Side-chain swaps in an antibody Fv modelled against a Picosynechococcus protein

The starting design was an antibody Fv modelled on a peptidoglycan binding-like domain-containing protein from an unclassified Picosynechococcus. All structures and binding effects were predicted by computation, and none was measured.

Target, possibly a single domain: MAPSTTLQYIEGDLMRGQSVRTLQARLNDFRLLDKPIQVDGVFGRETKLAVMSFQEKRGLKMDGIVGTETTKALSR

Starting design: VH: EVQLQQSGPELVKPGASVKISCKASGYTFTSYDINWMKQSPEKSLEWIGEIDPSDGETTDNQKFKAKATLTVDKSSSTAYMQLKSLTSEDSAVYYCARENLEYWGQGTSVTVSS VL: DIVLTQSPASLAVSLGQRATISCRASESVSGLFRTSLQWYQQKPGQPPKVLIYATSNLESGVPARFSGSGSGTDFSLNIHPVEEDDIAMYFCQQNVQTPLTFGGGTKLEIK

Co-folded model of the target and the binder:
Amino acid sequence: MAPSTTLQYIEGDLMRGQSVRTLQARLNDFRLLDKPIQVDGVFGRETKLAVMSFQEKRGLKMDGIVGTETTKALSR
Amino acid sequence: EVQLQQSGPELVKPGASVKISCKASGYTFTSYDINWMKQSPEKSLEWIGEIDPSDGETTDNQKFKAKATLTVDKSSSTAYMQLKSLTSEDSAVYYCARENLEYWGQGTSVTVSS
Amino acid sequence: DIVLTQSPASLAVSLGQRATISCRASESVSGLFRTSLQWYQQKPGQPPKVLIYATSNLESGVPARFSGSGSGTDFSLNIHPVEEDDIAMYFCQQNVQTPLTFGGGTKLEIK
């Protein structure tokens, strides 16, 4: 886990990579949306929504940004 | 594979207490809440409460707040439910289940008789 | 508390036919991000086993002859074709708000 790396939706320049893929698979374990998100390593709008759902579930700020607090909650 | 292993059956007298264990394996214990359910003889299911294993915080069904106390031991990846002041109405099968009730323990039968 | 009312309380269906079980919620089970209505199967001496989560998602390893549908307060579990292995109790469940609640159950038998 790399808490210094923030993952988020950037319109027009989507974040990509293995860290996003790992996040997406983890988010699906929590059953956060009506359908599982694609585990494609691309931080799109659906990944943002899943992060927001997780944040609501854990009482965190629902900004869709995987920063220090959200990373900690995913790994608690 | 995710597993929740519960302690064995309890035969107890009215007024006693019992402590049921639920040992988790196959996942990071602190990452998911643990729920507890009661199933009465007519097969009705009731939610007792949930506990966050990372800090011990609980959300309890008001109906069971005086009856059940939920705790965890992080070092052994085990959740516990203590039932106190037992009466015949507490005779049931009790289950633990992971956060979304997607994985269940095998159940613990509690029988309260004189 | 959200009351889940299942109907029928029991039903008997011939092999190969369709079984439909209804679950009505006393208030919406739609949350901000998902509709949180699940279906479980329980055989004697066993814990409940999830079949369907979030209204219509089939749990891994569950046969495709099980399907879920519905919205708002009205939901259905459909089994087609019914097989002998399907003899069991079936429950709906919501976790949109605490306390989590279950339907009263539906007993499925083969006639």

Residues are numbered sequentially along each chain, not by an antibody convention. The heavy chain presented acidic side chains to target Lys57, Arg58 and Arg76. The light chain lay along the target loop from Arg31 to Lys35 and against the helix bearing Met52, Ser53 and Glu56. Each mutant was made from, and compared with, the best design so far, called the incumbent.

1. The light chain received glutamate in place of Leu32, isoleucine in place of Phe33 and alanine in place of Arg34, all in CDR-L1. Leu32 had touched target Glu56, Phe33 had lain against target Leu33, Met52, Ser53, Glu56 and Met62, and Arg34 had followed the target loop, hydrogen-bonding to the Arg31 backbone. Introducing these swaps greatly decreased predicted affinity. No reliable pose emerged. Smaller side chains probably surrendered packing, while the glutamate may have repelled Glu56.

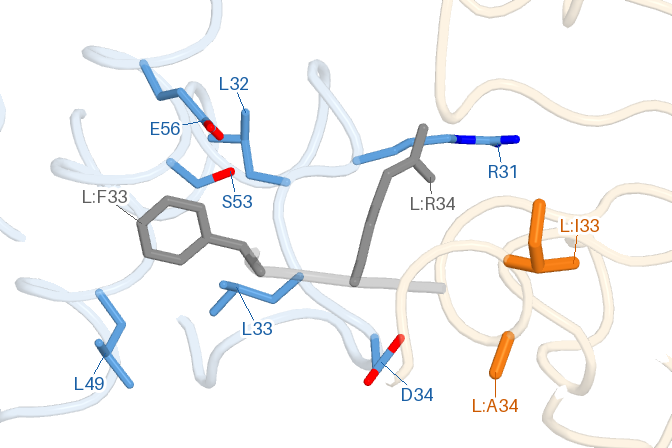
Light-chain isoleucine in place of Phe33 and alanine in place of Arg34, overlaid on the incumbent's pose near target Arg31, Leu33 and Glu56, with old side chains gray, new ones orange and target residues blue. In every panel, a dashed line is a polar contact in that particular model; the discussion ignores those that don't recur across predictions.

2. The heavy chain received asparagine in place of Ser31 (CDR-H1) and glutamine in place of Glu102 (CDR-H3). Ser31 had hydrogen-bonded to target Arg26 and, through its backbone, Arg58; Glu102 had grazed target Asp29 and Arg31. The change seemed to help predicted binding, and this mutant became the incumbent. Asn31 exchanged the Arg26 bond for hydrogen bonds with target Arg76, and Gln102 settled against Arg31. Either the longer reach of asparagine or the removal of an acid near Asp29 could have been responsible.

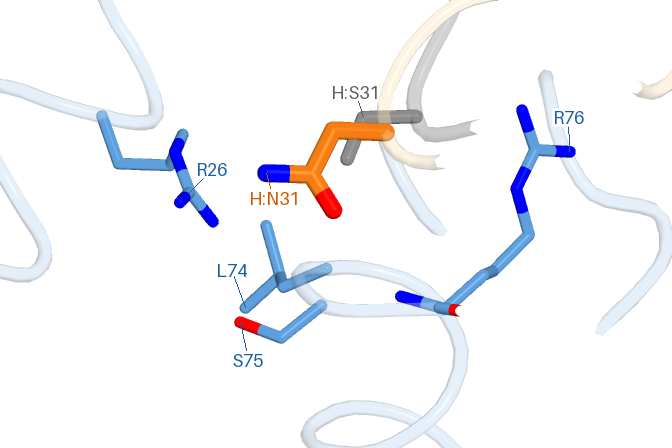
Heavy-chain asparagine in place of Ser31, with target Arg26 and Arg76.

3. Glutamine was put in place of heavy-chain Asp52 (CDR-H2), tryptophan in place of light-chain Arg34 and arginine in place of light-chain Asn57 (CDR-L2). Asp52 had formed a salt bridge with target Arg76, while the other two had bonded to the target backbone at Arg31 and Asp34, respectively. What followed for modelled binding was severe impairment. The complex could not be placed with confidence. Glutamine lacks the charge for a salt bridge, and the larger residues may have crowded the loop.

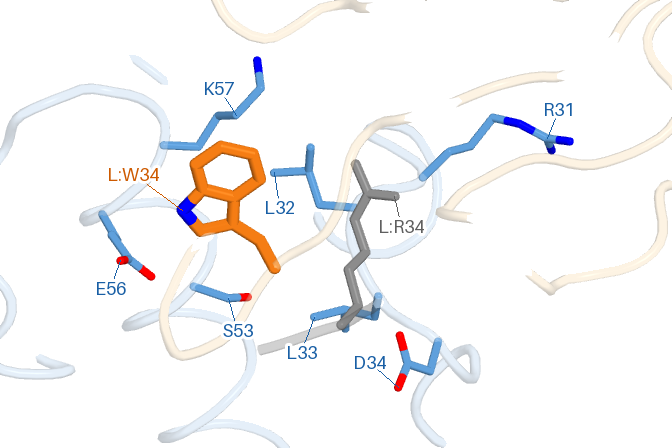
Light-chain tryptophan in place of Arg34, with target Arg31 to Asp34.

4. This mutant carried isoleucine in place of heavy-chain Tyr32 and leucine in place of light-chain Phe33. Tyr32 had rested on target Asp29 and Phe30, hydrogen-bonding to the former, and Phe33 had covered the patch around target Met52. Introduced into the incumbent, the swaps produced a large loss in predicted binding. No dependable pose remained, suggesting that hydrophobicity alone could not replace at least one of the flat rings.

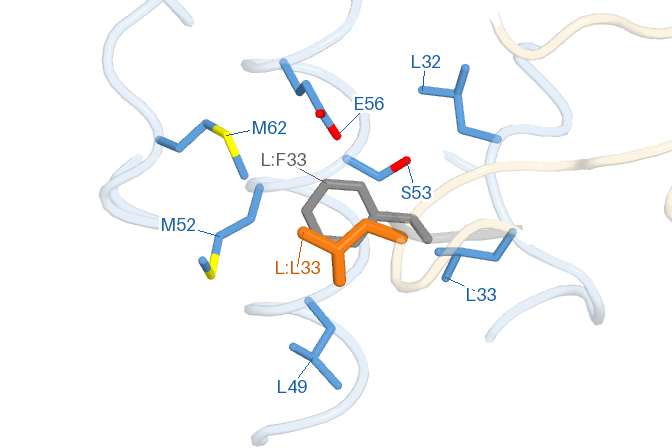
Light-chain leucine in place of Phe33, with target Leu33, Met52, Glu56 and Met62.

5. Aspartate was put in place of heavy-chain Glu99 (CDR-H3), and glutamine in place of both light-chain Tyr53 (framework) and Glu59 (CDR-L2). Glu99 had paired with target Lys57 and Arg58 and touched Phe30. Tyr53 had leaned on target Arg31, with which Glu59 formed a salt bridge. The mutant was expected to bind much more weakly than the incumbent. Its placement was uncertain. Aspartate may have been too short, and the glutamines offered Arg31 neither ring nor countercharge.

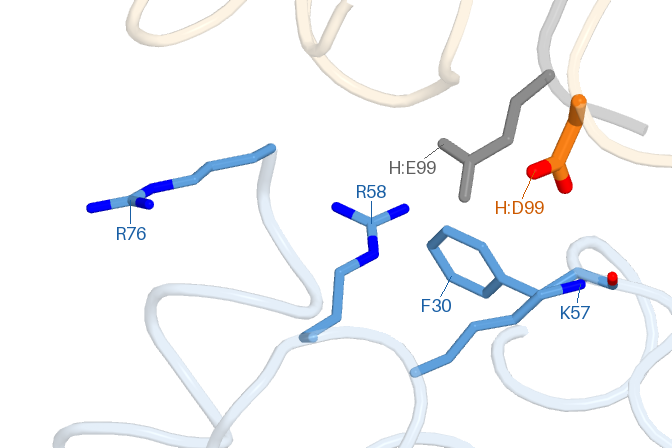
Heavy-chain aspartate in place of Glu99, with target Phe30, Lys57 and Arg58.

6. The heavy chain received aspartate in place of both Asn31 and Glu57 (CDR-H2), and threonine in place of Asn100 (CDR-H3). Asn31 had bonded to target Arg58 and Arg76, Glu57 had made no lasting contact, and Asn100 had bonded to target Lys57 and the Phe30 backbone. Introducing these swaps increased predicted affinity, and all were carried forward. Asp31 paired with target Arg26 and still reached the Arg76 backbone, Thr100 rested on Phe30, and Asp57 stayed clear. Light-chain Ser56 also gained a hydrogen bond to target Lys35. The salt bridge or new packing may have helped, but neither was isolated.

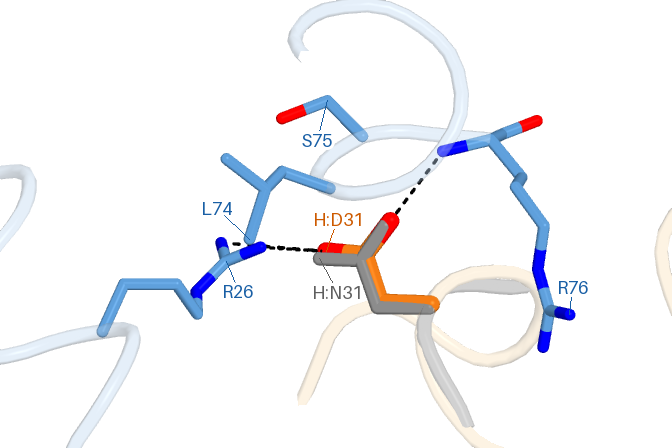
Heavy-chain aspartate in place of Asn31, with target Arg26 and Arg76.

7. Glycine was put in place of heavy-chain Ser54, leucine in place of heavy-chain Thr100 and proline in place of light-chain Leu32. The old residues had touched target Arg76, Phe30 and Glu56, respectively. The change seemed to hurt predicted binding. Leu100 reached both Phe30 and Arg31 of the target, but Gly54 lost contact and Pro32 only brushed Glu56. Heavy-chain Asp31 released the Arg76 backbone, and heavy-chain Tyr32 left target Asp29 for Arg26. These losses presumably outweighed the added packing.

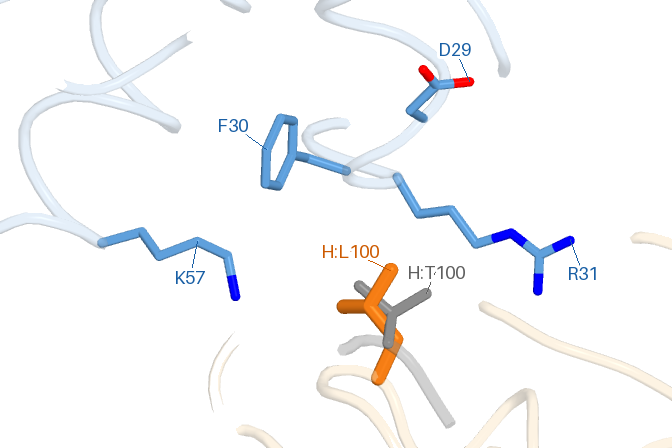
Heavy-chain leucine in place of Thr100, with target Phe30 and Arg31.

8. This mutant carried glutamate in place of heavy-chain Asp52, lysine in place of light-chain Arg34 and leucine in place of light-chain Glu59. Asp52 and Glu59 had paired with target Arg76 and Arg31, respectively, and Arg34 had lain along the target loop. What followed for computed binding was marked impairment. No trustworthy pose was found. Leucine removed a countercharge, and the other swaps, although preserving charge, may have misplaced their bonding groups.

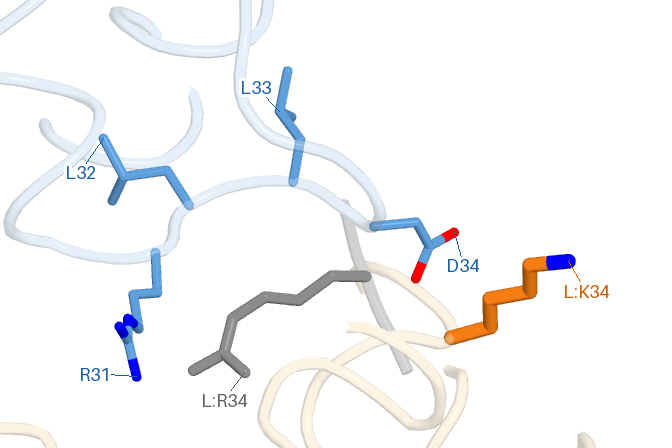
Light-chain lysine in place of Arg34, overlaid on the incumbent's pose beside target Arg31 to Asp34.

9. The heavy chain received threonine in place of Ser54, valine in place of Thr100 and phenylalanine in place of Gln102. These had contacted target Arg76, Phe30 and Arg31, respectively. Introduced into the incumbent, the swaps produced a steep loss in predicted binding. The model gave no settled arrangement. Added bulk or lost polarity might have been responsible, but the earlier contacts did not explain so large an effect.

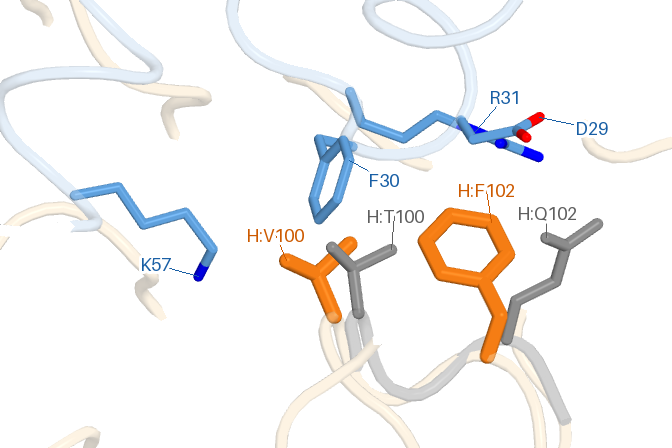
Heavy-chain valine in place of Thr100 and phenylalanine in place of Gln102, with target Asp29, Phe30 and Arg31.

10. Leucine was put in place of heavy-chain Glu99, the partner of target Lys57 and Arg58, and glycine in place of light-chain Arg34, which had spanned the target loop. The mutant was expected to bind far more weakly than the incumbent. It had no convincing pose, plausibly because leucine could not balance the basic pair and glycine left the loop uncovered.

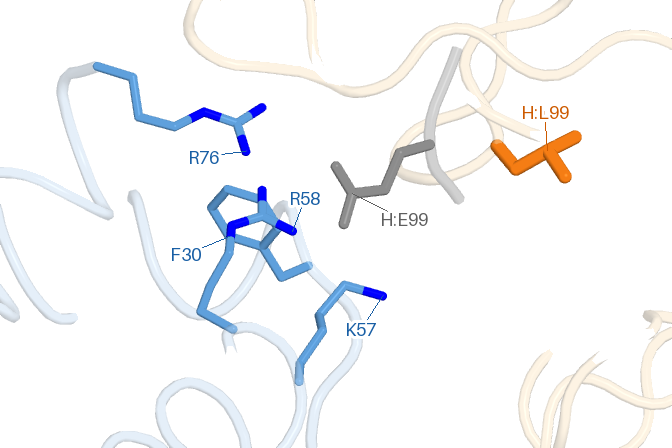
Heavy-chain leucine in place of Glu99, overlaid on the incumbent's pose near target Lys57 and Arg58.

11. The light chain received tyrosine in place of Leu32, isoleucine in place of Ala54 and lysine in place of Glu59. Leu32 had touched target Glu56, Ala54 had skimmed target Leu33 and Asp34, and Glu59 had paired with target Arg31. Introducing these swaps sharply decreased predicted affinity. The binding geometry was unresolved. Lysine probably repelled Arg31, and the larger residues may have lacked room.

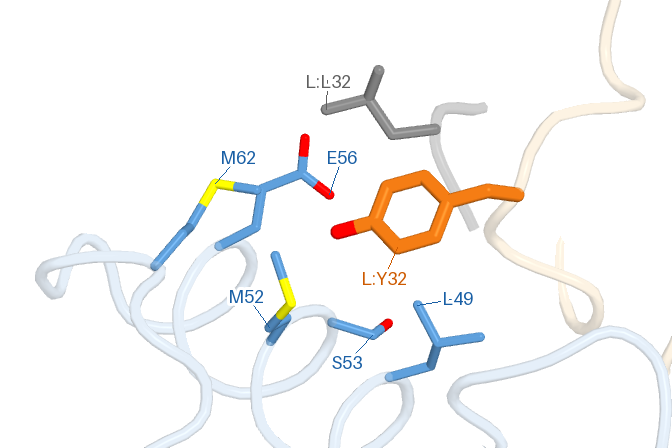
Light-chain tyrosine in place of Leu32, overlaid on the incumbent's pose near target Met52 and Glu56.

12. Tryptophan was put in place of heavy-chain Asp31, tyrosine in place of light-chain Arg34 and aspartate in place of light-chain Asn57. Asp31 had engaged target Arg26 and Arg76, Arg34 the target loop, and Asn57 target Lys35 and the Asp34 backbone. The change seemed to hurt predicted binding badly. No reliable complex resulted. The rings may have fitted these polar sites poorly, and aspartate cannot donate a hydrogen bond as asparagine does.

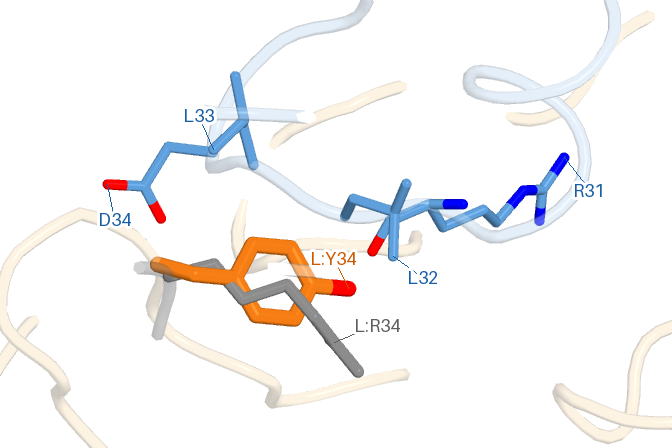
Light-chain tyrosine in place of Arg34, overlaid on the incumbent's pose beside target Arg31 to Asp34.

13. This mutant carried asparagine in place of heavy-chain Asp31, alanine in place of light-chain Thr55 and threonine in place of light-chain Asn57. Asp31 had bonded to target Arg26 and Arg76, and Asn57 to target Asp34 and Lys35; Thr55 had made no persistent contact. What followed for predicted binding was enhancement, and the mutant became the incumbent. Asn31 held the Arg76 backbone and regained its own backbone bond to Arg58, Thr57 held the Asp34 backbone, and Ala55 remained clear. The Arg26 salt bridge and the Lys35 bonds disappeared, as did the packing of heavy-chain Thr100 on target Phe30 and light-chain Phe33 on target Leu33. The contacts therefore did not explain the gain, though they suggested that this salt bridge was dispensable.

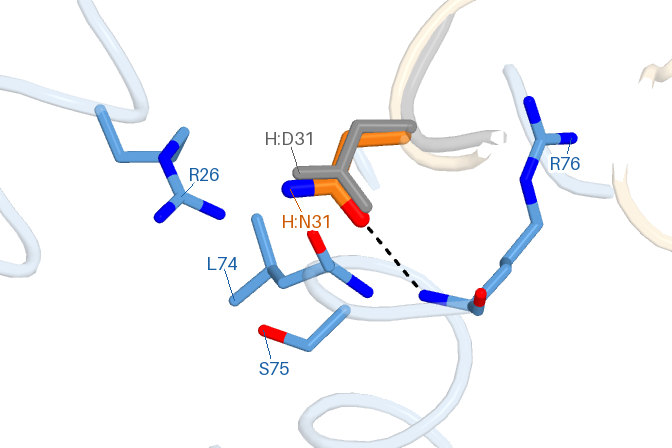
Heavy-chain asparagine in place of Asp31, with target Arg26 and Arg76.

14. Tyrosine was put in place of both heavy-chain Asp33 and Asp52, and lysine in place of light-chain Tyr53. The aspartates had paired with target Arg76, and Tyr53 had rested on target Arg31. Introduced into the incumbent, the swaps produced a major loss in modelled binding. No pose was well supported, probably because Arg76 lost its acidic partners and Arg31 faced a like charge.

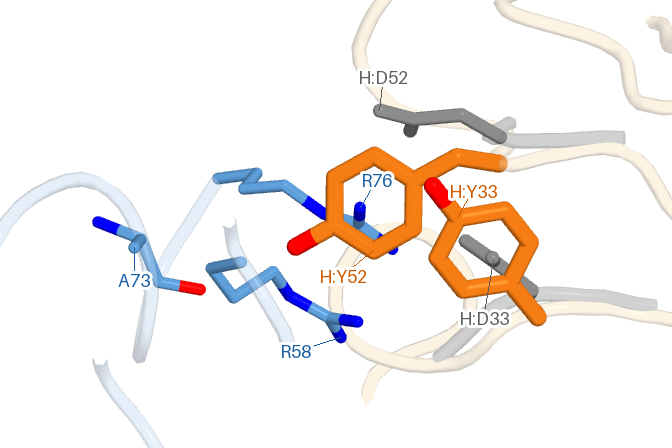
Heavy-chain tyrosines in place of Asp33 and Asp52, overlaid on the incumbent's pose near target Arg76.

15. Phenylalanine was put in place of heavy-chain Tyr32, which had touched target Asp29 and Phe30, and lysine in place of light-chain Glu59, the partner of target Arg31. The mutant was expected to bind much more weakly than the incumbent. Its orientation was doubtful. Losing the hydroxyl that could bond to Asp29 may have mattered, although charge reversal beside Arg31 might alone have sufficed.

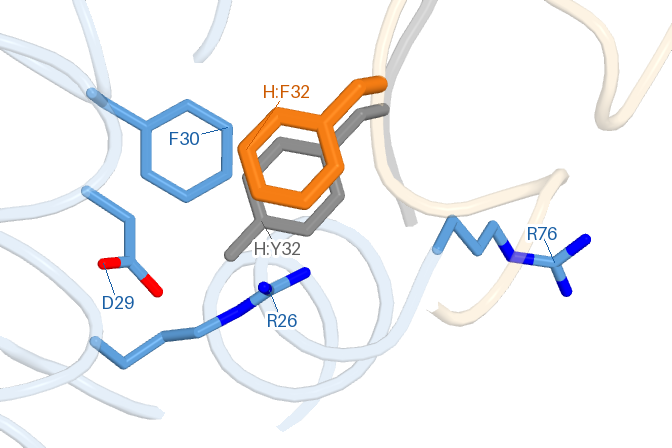
Heavy-chain phenylalanine in place of Tyr32, with target Asp29 and Phe30.

16. This mutant carried asparagine in place of heavy-chain Thr30, serine in place of light-chain Ala54 and aspartate in place of light-chain Glu59. Thr30 had hydrogen-bonded to target Arg76, Ala54 had touched target Asp34, and Glu59 had paired with target Arg31. Introducing these swaps greatly decreased predicted affinity. Yet Asn30 and Asp59 preserved their predecessors' bonds, Ser54 bonded to the target Leu33 backbone, and heavy-chain Thr100 to the Phe30 backbone. Heavy-chain Arg98 paired with target Asp29 but approached the like-charged Arg31, while heavy-chain Tyr32 lost its packing on Asp29. These shifts hardly accounted for the size of the loss.

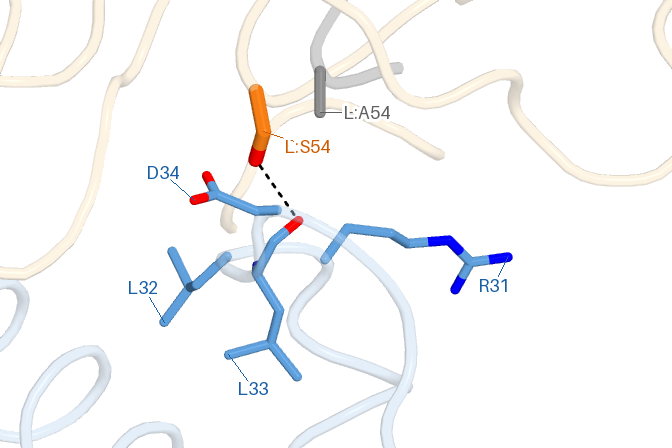
Light-chain serine in place of Ala54, with target Leu33 and Asp34.

17. The heavy chain received serine in place of Asn31, arginine in place of Glu99 and aspartate in place of Gln102. Asn31 had bonded to target Arg58 and Arg76, Glu99 had paired with target Lys57 and Arg58, and Gln102 had touched target Arg31. The change seemed to hurt predicted binding severely. Ser31 bonded through its backbone to target Arg26, and Asp102 paired with Arg31, but Arg99 sat near the like-charged Arg26 and Arg58. Heavy-chain Thr30 released Arg76, and heavy-chain Tyr32 left target Phe30. Repulsion probably outweighed the new salt bridge.

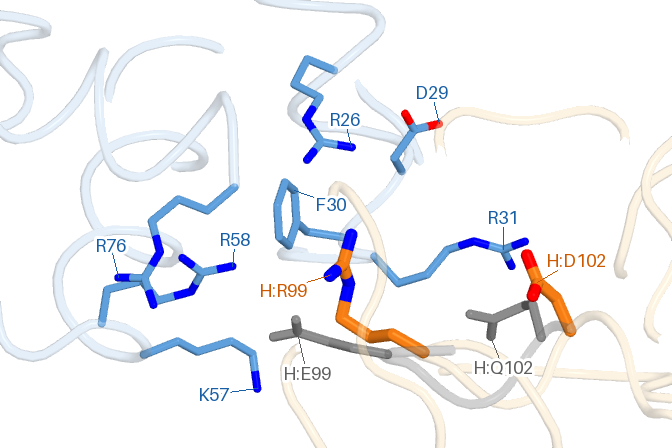
Heavy-chain arginine in place of Glu99 and aspartate in place of Gln102, with target Arg26, Arg31, Lys57 and Arg58.

Mutant 13 was the best overall, with a confidently modelled interface and far better predicted binding than the start. It differed from the start by heavy-chain Asn31, Asp57, Thr100 and Gln102 and light-chain Ala55 and Thr57.

Final design: VH: EVQLQQSGPELVKPGASVKISCKASGYTFTNYDINWMKQSPEKSLEWIGEIDPSDGDTTDNQKFKAKATLTVDKSSSTAYMQLKSLTSEDSAVYYCARETLQYWGQGTSVTVSS VL: DIVLTQSPASLAVSLGQRATISCRASESVSGLFRTSLQWYQQKPGQPPKVLIYAASTLESGVPARFSGSGSGTDFSLNIHPVEEDDIAMYFCQQNVQTPLTFGGGTKLEIK

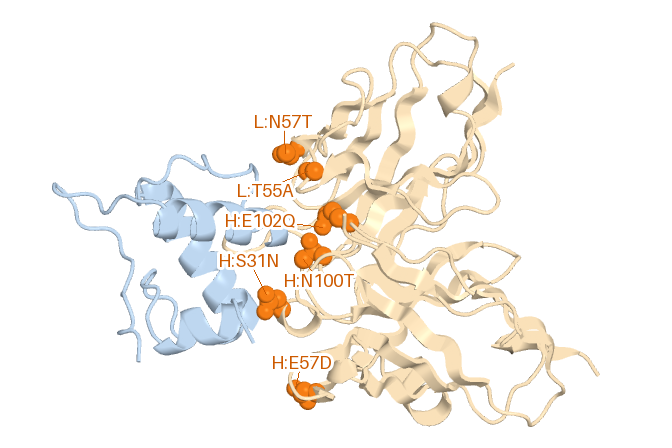
The whole final complex, with the target pale blue, the binder pale orange and side chains differing from the start as orange spheres.

Because swaps always came in groups, individual preferences remained inferences. The predictions favored acids facing the target's basic residues: heavy-chain Asp33 and Asp52 at Arg76, heavy-chain Glu99 at Lys57 and Arg58, and light-chain Glu59 at Arg31. They favored rings at heavy-chain Tyr32, against target Asp29 and Phe30, at light-chain Phe33, against the patch around target Met52, and at light-chain Tyr53, against target Arg31. The target loop was best served by light-chain Arg34, with its long reach and backbone hydrogen bond, and by small residues at light-chain 54 and 57. Modest polar side chains suited heavy-chain 30, 31, 54, 100 and 102. The predictions argued against neutralizing, reversing or resizing the paired acids, removing the rings, replacing light-chain Arg34, or adding bulk at the polar sites.